The target is bacterial 2-C-methyl-D-erythritol 2,4-cyclodiphosphate synthase: MRIGYGYDVHPLGPGRKLILGGIEIPHDKGLLGHSDSDVLVHAVCDALLGAMGEGDLGRHYPSSDQRYKDISSLTLLADVAAKLKAKGYRVGNIDTVIVAQAPRLGGYLAAMGKRLAETLGIDAGLVNVKVKSGEGLDAVGNEAGMIAHAVCLIESS

The starting antibody Fv, with heavy (HC) and light (LC) chains each numbered sequentially: VH: QVQLVQSGGGVVQPRRSLRLSCAASGFTFENSFMHWVRQAPGKGLEWVAVIAVFFDTPYYADSVKGRFTVSRDNSKNTLYLQMNSLRAEDTSVYYCARVSEDILLEASGGGGFDTWGQGTLVTVSS VL: QPVLTQPPSASGSPGQRVTISCSGSSSNIGYSGVNWYQQLPGTAPKLLIYSNNKRPSGVPDRFSGSKSGTSASLAISGLQSEDEAVYYCAAYDASSNTFAVFGGGTKLTVL

In silico complex, binder last:
């Protein structure tokens, strides 16, 4: 068995849709970056790459490459899942947390977990998505950005 | 109109090589997972290989690993299967198949092959 | 033996409902989603159901899928003569690390 950990942060800004776990969330700001900047999906990708000993998203999907501009981050997750299978691993389980002050995310967490599981091709019970407030503290608490953390277990197939 | 048009089959002797082609049209080829699936005469379906969107890391069934190479040329919208060291048990109709971006986001684990080529017969015979 | 087990044949009369079973294990159907394919004689397979119960565009709603534990089922209601075909289930198999394993196929005859 192998563990992986992923962490991602993106600033919030106008002019972008807010996409988390592949789910569009109504809000007047979205996460900024080269792809759709889905901080939760990126954290999951980094956890899986880390568990494989393959570094992180930046190593495999550099932001300088125009092929990745505005793509769905779920496409990156599907690629990471294919790599995991090619290396002889399977996902055991995934646990995640989003740190965000606003908007309220509680009504979307189950849909995010289901979408992540579908893209990975695993049972929805193997993916957990949680949310914590920024508590009005620091950049997240001031609604300047969002953070996601992911931990995964992978197993030899 | 979404289409996969195959070519390159035929009769070949054991231990020889053959390359299959699969020309795609009507969709964004570079955003799709592409697969090869084969069917021996009168038998069921067997998955052969996949090539993903960005990693460009192919993955193979154990029965063909080390002998077959899948590749794609996104500038020509074409998928290839290079088959080396052919054996009699490789005799099959070979299909190329697509997993569209929409299905990929919902069911990548088992593959959802939503478009298939017409099939190309490969016969390995002395 | 195929990793996924299907009955080799099934039959029904026009207008009837027929179900086709697919038995697997915790390393395939119990782990990942199930897809179903229809193969008419002399043609390439066609995707009927993906992710257990989702229908691609153009597939009639009389085709439906379900999954429970390590088993899956394809249901065809309002059976028609053109439904005569071979039906395959498929899933990822973690134990052999095979991207798609197929059942042996079920030949459906419309009486």
């Amino acid at each position: 068995m192998r563990i992986g950990y992923g962490y991602d942060v993106h600033p919030l800004g106008p002019g972008r849709k807010l996409i988390l776990g592949g789910i569009e969330i109504p809000h007047d700001k979205g996460l900024l970056g080269h792809s759709d900047s889905d901080v939760l999906v990126h954290a999951v990708c980094d956890a899986l790459l880390g568990a494989m000993g393959e570094g992180d998203l930046g190593r495999h999907y550099p932001s300088s490459d125009q092929r990745y501009k505005d793509i769905s981050s779920l496409t990156l997750l599907a690629d990471v899942a294919a790599k995991l299978k090619a290396k002889g691993y399977r996902v055991g389980n995934i646990d995640t947390v989003i740190v965000a002050q606003a908007p309220r995310l509680g009504g979307y967490l189950a849909a995010m977990g289901k979408r992540l599981a579908e893209t990975l091709g695993i049972d929805a019970g193997l993916v957990n998505v949680k949310v914590k407030s920024g508590e009005g503290l620091d950049a997240v608490g001031n609604e300047a950005g969002m953070i996601a953390h992911a931990v995964c277990l992978i197993e030899s197939s | 109109q979404v289409q996969l048009v195959q070519s390159g089959g035929g009769v070949v002797q054991p231990r020889r090589s053959l390359r299959l082609s699969c020309a795609a049209s009507g969709f964004t080829f570079e955003n799709s997972f592409m697969h090869w699936v084969r069917q021996a005469p009168g038998k069921g379906l067997e998955w052969v290989a996949v090539i993903a969107v960005f990693f460009d890391t192919p993955y193979y069934a154990d029965s063909v690993k080390g002998r077959f190479t899948v590749s794609r040329d996104n500038s020509k919208n074409t998928l290839y299967l290079q088959m080396n060291s052919l054996r009699a048990e490789d005799t099959s109709v070979y299909y190329c198949a697509r997993v569209s971006e929409d299905i990929l986001l919902e069911a990548s684990g088992g593959g959802g092959f939503d478009t298939w080529g017409q099939g190309t017969l490969v016969t390995v015979s002395s | 033996q195929p990793v996924l087990t299907q009955p080799p044949s099934a039959s029904g009369s026009p207008g009837q409902r027929v179900t086709i079973s697919c038995s697997g294990s915790s390393s395939n159907i119990g782990y990942s989603g199930v897809n179903w394919y229809q193969q008419l004689p002399g043609t390439a397979p066609k995707l009927l159901i993906y992710s257990n119960n989702k229908r691609p565009s153009g597939v009639p709603d009389r085709f439906s899928g379900s999954k429970s534990g390590t088993s899956a089922s394809l249901a065809i209601s309002g059976l028609q003569s053109e439904d005569e075909a071979v039906y395959y289930c498929a899933a990822y198999d973690a134990s052999s690390n095979t991207f798609a394993v197929f059942g042996g196929g079920t030949k459906l005859t419309v009486l």

All structures here are computed, so every effect on binding is a prediction, not a measurement.

Round 1 combines HC T57L with LC Y31Q. HC Thr57 grazes target Ala86, while LC Tyr31 lies against target Arg90, Ile122 and Leu126 and hydrogen-bonds to the backbones of Val91 and Asp123. The pair is predicted to be strongly deleterious, and no reliable complex emerges. Losing the well-connected tyrosine is the likelier cause.

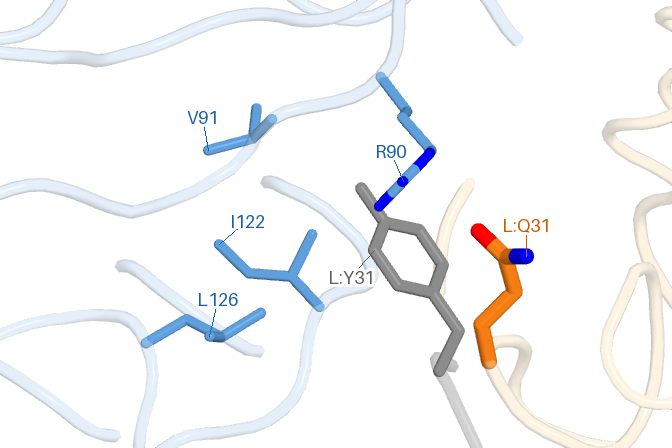
LC Y31Q beside target Arg90, Val91, Ile122 and Leu126, with the old side chain gray, the new one orange and target residues blue. In every panel, a dashed line is a polar contact in that particular model; only those that persist from model to model count as bonds in the text.

In round 2, HC Y59K replaces a ring resting on target Lys85 and Ala86. It greatly underperforms the starting template in silico, with no dependable binding mode. The lysine probably sacrifices packing while bringing positive charge near target Lys85.

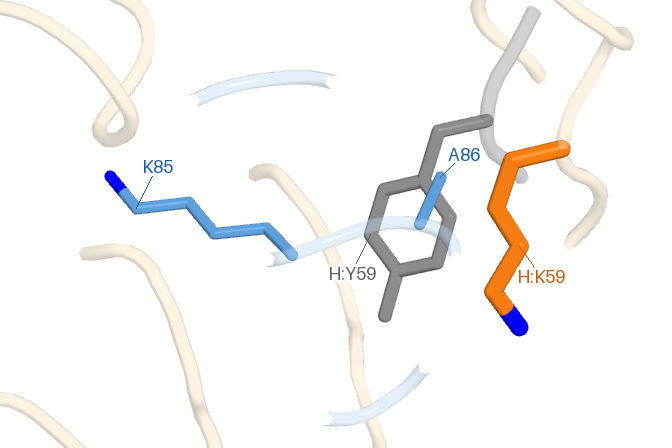
HC Y59K beside target Lys85 and Ala86.

Round 3 makes LC G33P, where glycine only brushes target Gly121. The mutation is predicted to be beneficial and enters the template. Proline packs against target Gly121 and Ile122, and LC Ser32 gains a hydrogen bond to the Gly121 backbone. The ring plausibly adds nonpolar surface while steadying the loop.

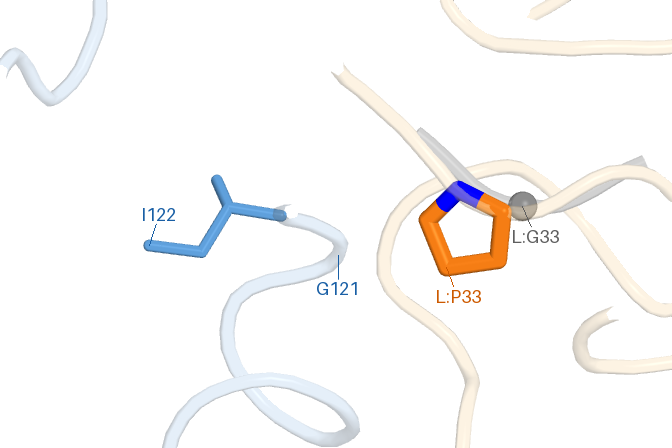
LC G33P beside target Gly121 and Ile122.

HC G110R, in round 4, alters another glycine that skims target Gly121. It underperforms by a wide margin in silico and cannot be placed with confidence. There may be no room for a long, charged side chain here.

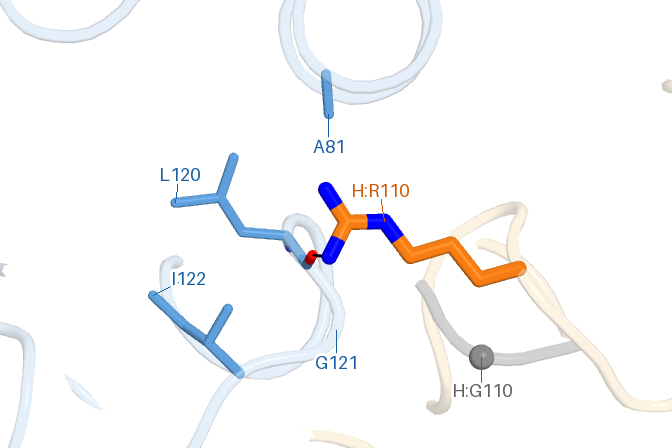
HC G110R with target Ala81, Leu120, Gly121 and Ile122.

Round 5, LC Y31S/S32Q, replaces the tyrosine on target Arg90, Ile122 and Leu126 and the serine bonded to target Gly121. The predicted effect is severely deleterious. Both new residues make only glancing contact. Together with round 1, this suggests that smaller polar side chains cannot stand in for the tyrosine.

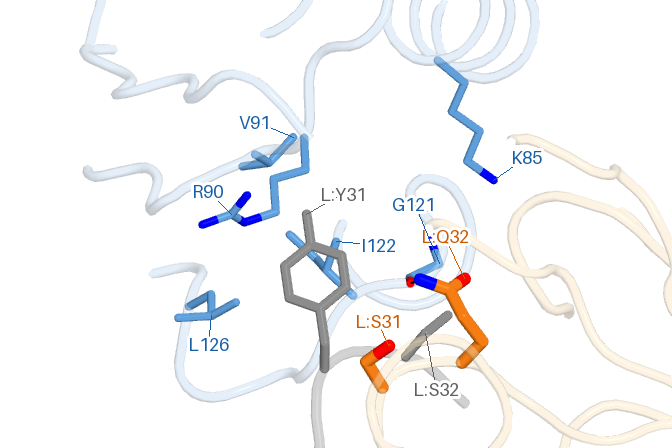
LC Y31S/S32Q with target Lys85, Arg90, Gly121, Ile122 and Leu126.

Round 6 introduces HC N31R/L105V. HC Asn31 has no lasting partner, while HC Leu105 touches target Leu74 and bonds through its backbone to Thr119. The variant outperforms the template in silico and replaces it. Arginine reaches target Ile71, valine keeps leucine's contacts and adds a backbone-to-backbone bond with target Thr119, and HC Glu101 engages target Thr75. These gains apparently outweigh packing lost at target Lys85, Leu126 and Ser157, though neither mutation can be credited alone.

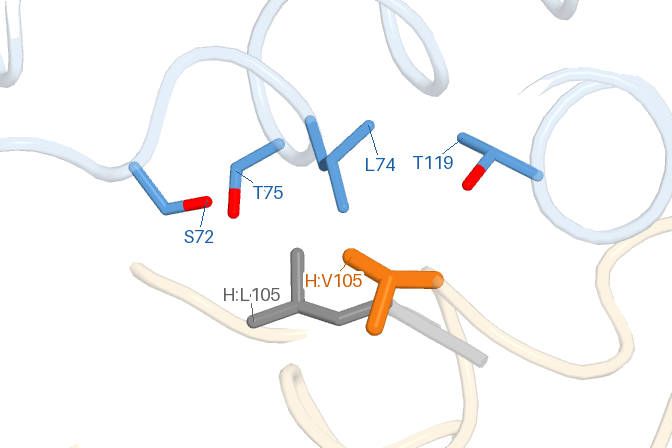
HC L105V with target Ser72, Leu74, Thr75 and Thr119.

Round 7 tests HC A52S at an alanine lightly touching target Asp79 and Ala82. It is predicted to be neutral, so the template stands. Serine hydrogen-bonds to target Asp79, perhaps only repaying the cost of taking its hydroxyl out of water.

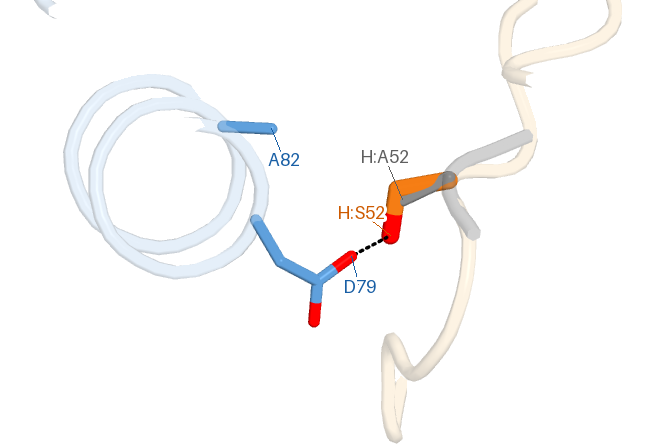
HC A52S beside target Asp79 and Ala82.

In round 8, HC R31G/A52L changes the same alanine and the arginine lying on target Ile71. The pair underperforms in silico. Leucine packs against target Asp79 and Ala82, but glycine scarcely reaches Ile71, and the LC loses hydrogen bonds to target Gly121 and Lys85. The missing arginine may matter, or leucine's bulk may shift the antibody.

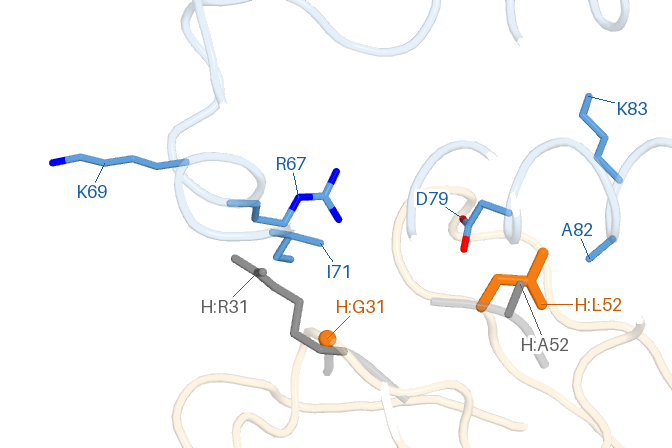
HC R31G/A52L with target Lys69, Ile71, Asp79 and Ala82.

Round 9 makes HC F33L/L104P, where phenylalanine covers target Asp79 and Ala82 and leucine covers Ala78. It is predicted to be highly deleterious, leaving no trustworthy complex. Weakening two contacts on one helix could explain this, as could distortion of the loop by proline.

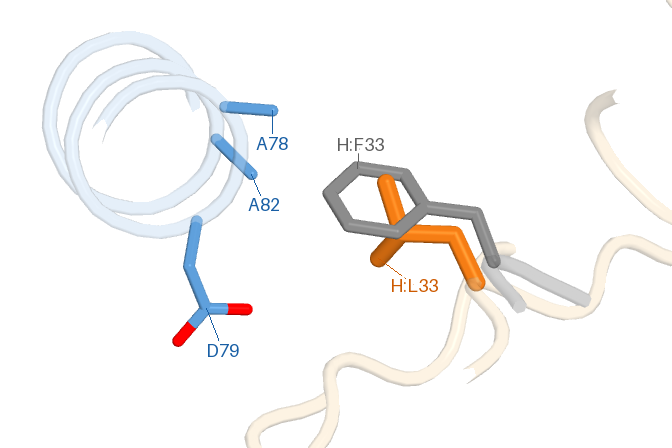
HC F33L, laid onto the earlier design's pose, with target Ala78, Asp79 and Ala82.

Round 10 brings HC F54Q/A107K. HC Phe54 nestles among target Tyr61, Tyr68, Ile71 and Leu76, its backbone bonded to Asp79, whereas HC Ala107 just reaches target Glu118. In silico the variant underperforms badly, and its placement is uncertain. Glutamine likely suits that hydrophobic pocket poorly, although the lysine may contribute.

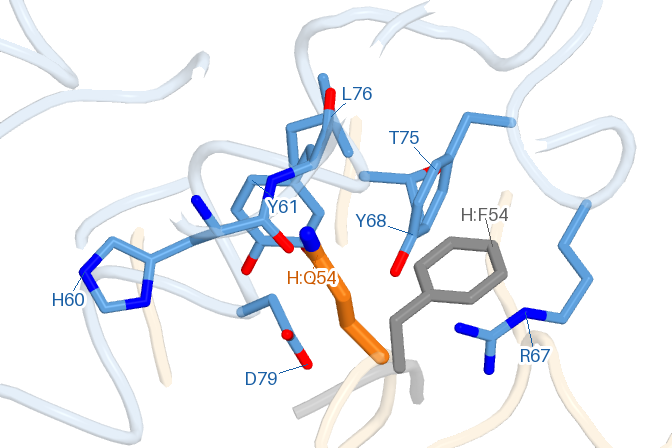
HC F54Q, laid onto the earlier design's pose, with target Tyr61, Tyr68, Leu76 and Asp79.

In round 11, LC Y92S/N97G alters two partners of target Lys85: a tyrosine against it and an asparagine bonded to its backbone. The predicted effect is neutral, and neither mutation is kept. Serine both touches and hydrogen-bonds to the lysine, possibly offsetting the bond lost with asparagine.

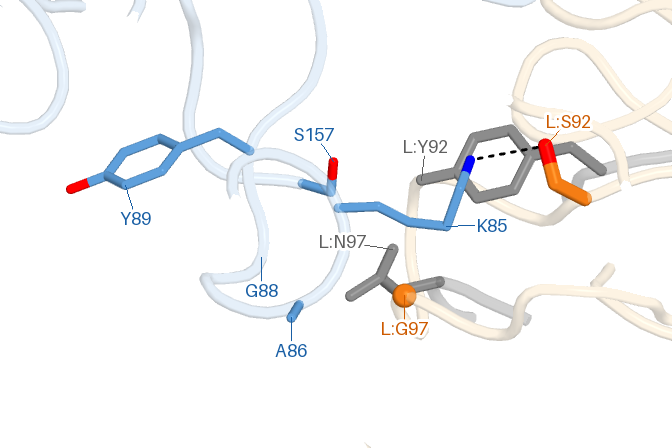
LC Y92S/N97G with target Lys85, Ala86, Gly88 and Ser157.

HC E106N, in round 12, removes a charge at the fringe of target Arg115 and Glu118. It performs on a par with the template in silico and is not adopted. Asparagine is just as loosely engaged, suggesting that the charge contributes little.

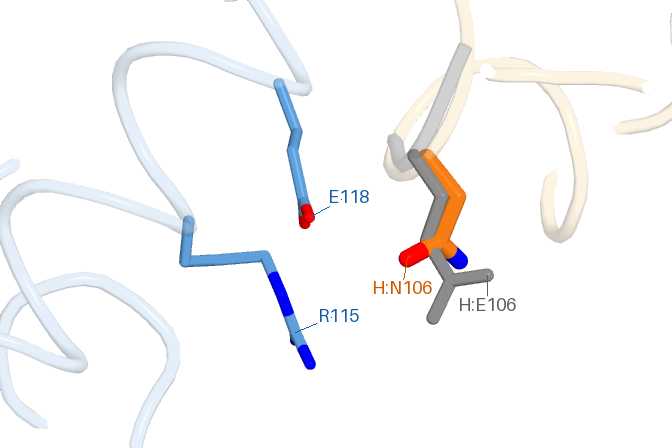
HC E106N beside target Arg115 and Glu118.

Round 13 pairs HC F33Y, at the ring over target Asp79 and Ala82, with LC K54D, at a salt bridge to target Glu118. The combination is predicted to be strongly deleterious. Tyrosine hydrogen-bonds to target Ala78 and Asp79, but HC Phe54 and Phe55 lose their backbone bonds to Asp79, and the new aspartate faces target Glu118. Both competition for Asp79 and charge repulsion are plausible causes.

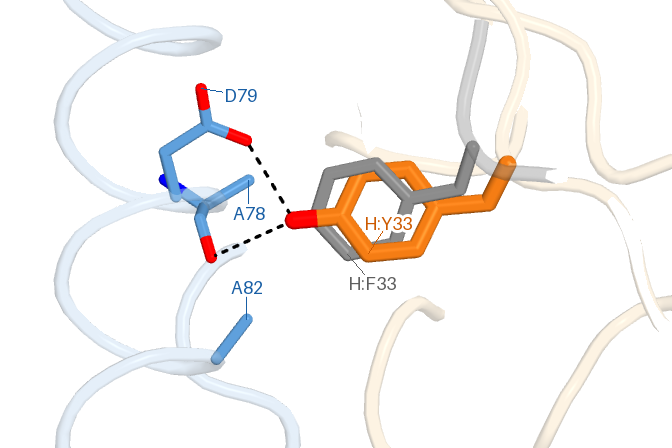
HC F33Y beside target Ala78, Asp79 and Ala82.

Round 14 changes the same ring with HC F33R and adds LC A94T, where the alanine backbone bonds to target Ser157. This variant underperforms in silico. Threonine engages target Arg90, while arginine bonds to the target Ala78 backbone but gives up the ring's packing, which may be the greater loss.

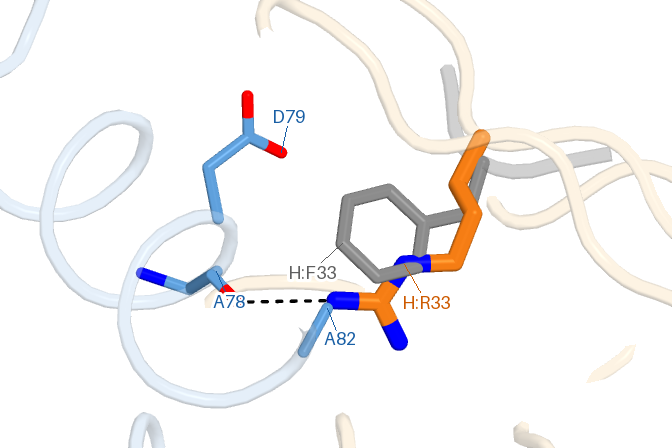
HC F33R beside target Ala78, Asp79 and Ala82.

Round 15 joins HC S108P to LC Y92D. The serine hydrogen-bonds to target Lys85 and Thr119, and the tyrosine leans on Lys85. The pair is predicted to be deleterious. Aspartate forms a salt bridge with target Lys85, but proline keeps neither of serine's bonds, and LC Asn97 loses its bond to that lysine. The ion pair apparently cannot cover these losses.

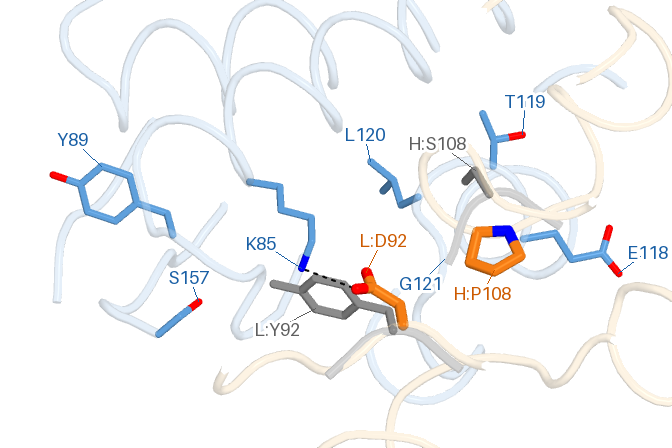
HC S108P and LC Y92D with target Lys85, Glu118, Thr119 and Gly121.

In round 16, HC S108G changes that serine again, alongside LC F99V at a ring touching target Ala82 and Lys85. The variant outperforms in silico and becomes the template. Glycine makes a backbone-to-backbone bond with target Glu118, valine has no stable contact, and LC Tyr31 and Pro33 regain packing on target Leu126 and Ile122. Glycine's flexibility may let the loop settle as proline could not, but the smaller valine might also help.

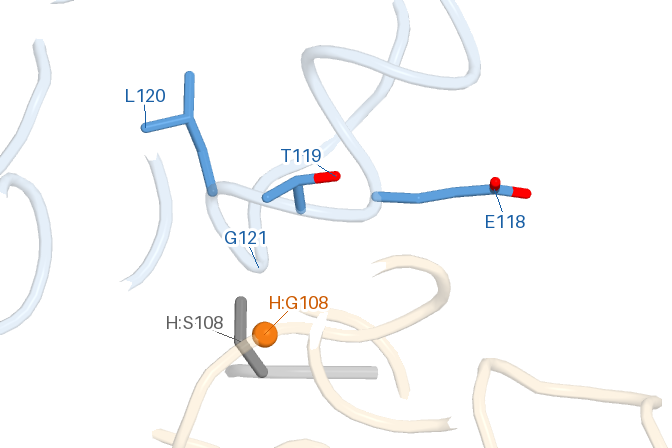
HC S108G with target Glu118, Thr119, Leu120 and Gly121.

Round 17 repeats HC G110R on this template, where the glycine has no persistent target contact. It is again predicted to be strongly deleterious, without a credible complex. Lost contacts cannot explain this, so crowding or backbone strain seems more likely.

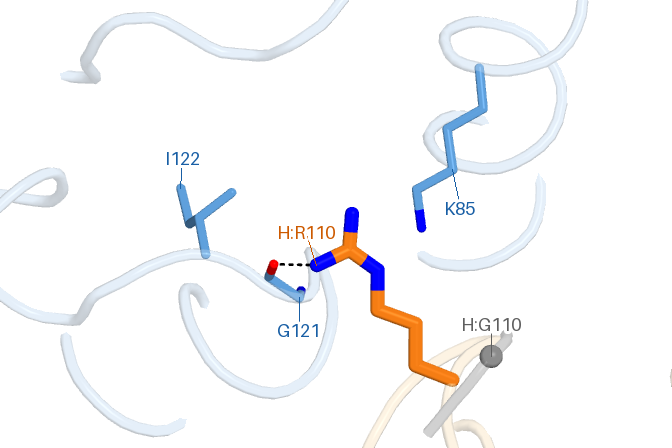
HC G110R with target Lys85, Gly121 and Ile122.

The best design comes from round 16, carries HC N31R/L105V/S108G and LC G33P/F99V, and far outperforms the start in silico: VH: QVQLVQSGGGVVQPRRSLRLSCAASGFTFERSFMHWVRQAPGKGLEWVAVIAVFFDTPYYADSVKGRFTVSRDNSKNTLYLQMNSLRAEDTSVYYCARVSEDILVEAGGGGGFDTWGQGTLVTVSS VL: QPVLTQPPSASGSPGQRVTISCSGSSSNIGYSPVNWYQQLPGTAPKLLIYSNNKRPSGVPDRFSGSKSGTSASLAISGLQSEDEAVYYCAAYDASSNTVAVFGGGTKLTVL

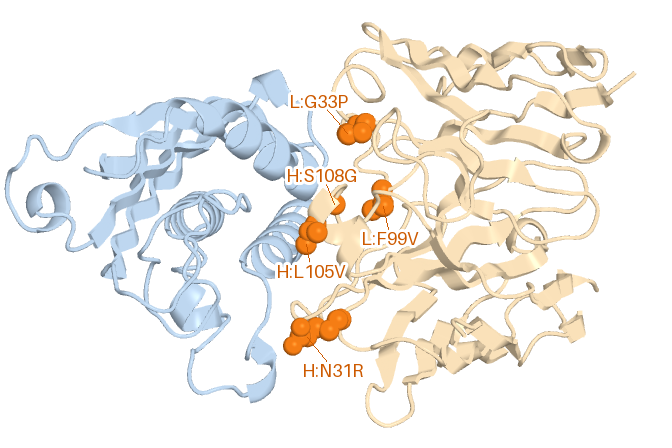
The final complex, with the target pale blue, the binder pale orange and side chains that differ from the start as orange spheres.

Against this target, the predictions favor aromatic packing at several sites: HC Phe54 among target Tyr61, Tyr68 and Ile71, HC Phe33 and Tyr59 over target Ala78, Ala82 and Ala86, and LC Tyr31 against target Arg90, Ile122 and Leu126. Of these rings, only HC Tyr59 is tested alone. The favored designs also keep backbone bonds from HC Val53, Phe54 and Phe55 to target Asp79, and the positive charge of LC Lys54 opposite target Glu118.

Around these anchors, the models prefer proline at LC 33 and glycine at HC 110, and, as pairs, HC Arg31 with Val105 and HC Gly108 with LC Val99. They disfavor trading the anchoring rings for smaller or charged residues, placing an acid beside target Glu118, and putting arginine at HC 110. A new hydrogen bond or salt bridge brings no predicted gain in the rounds where it merely trades one polar contact at target Asp79 or Lys85 for another.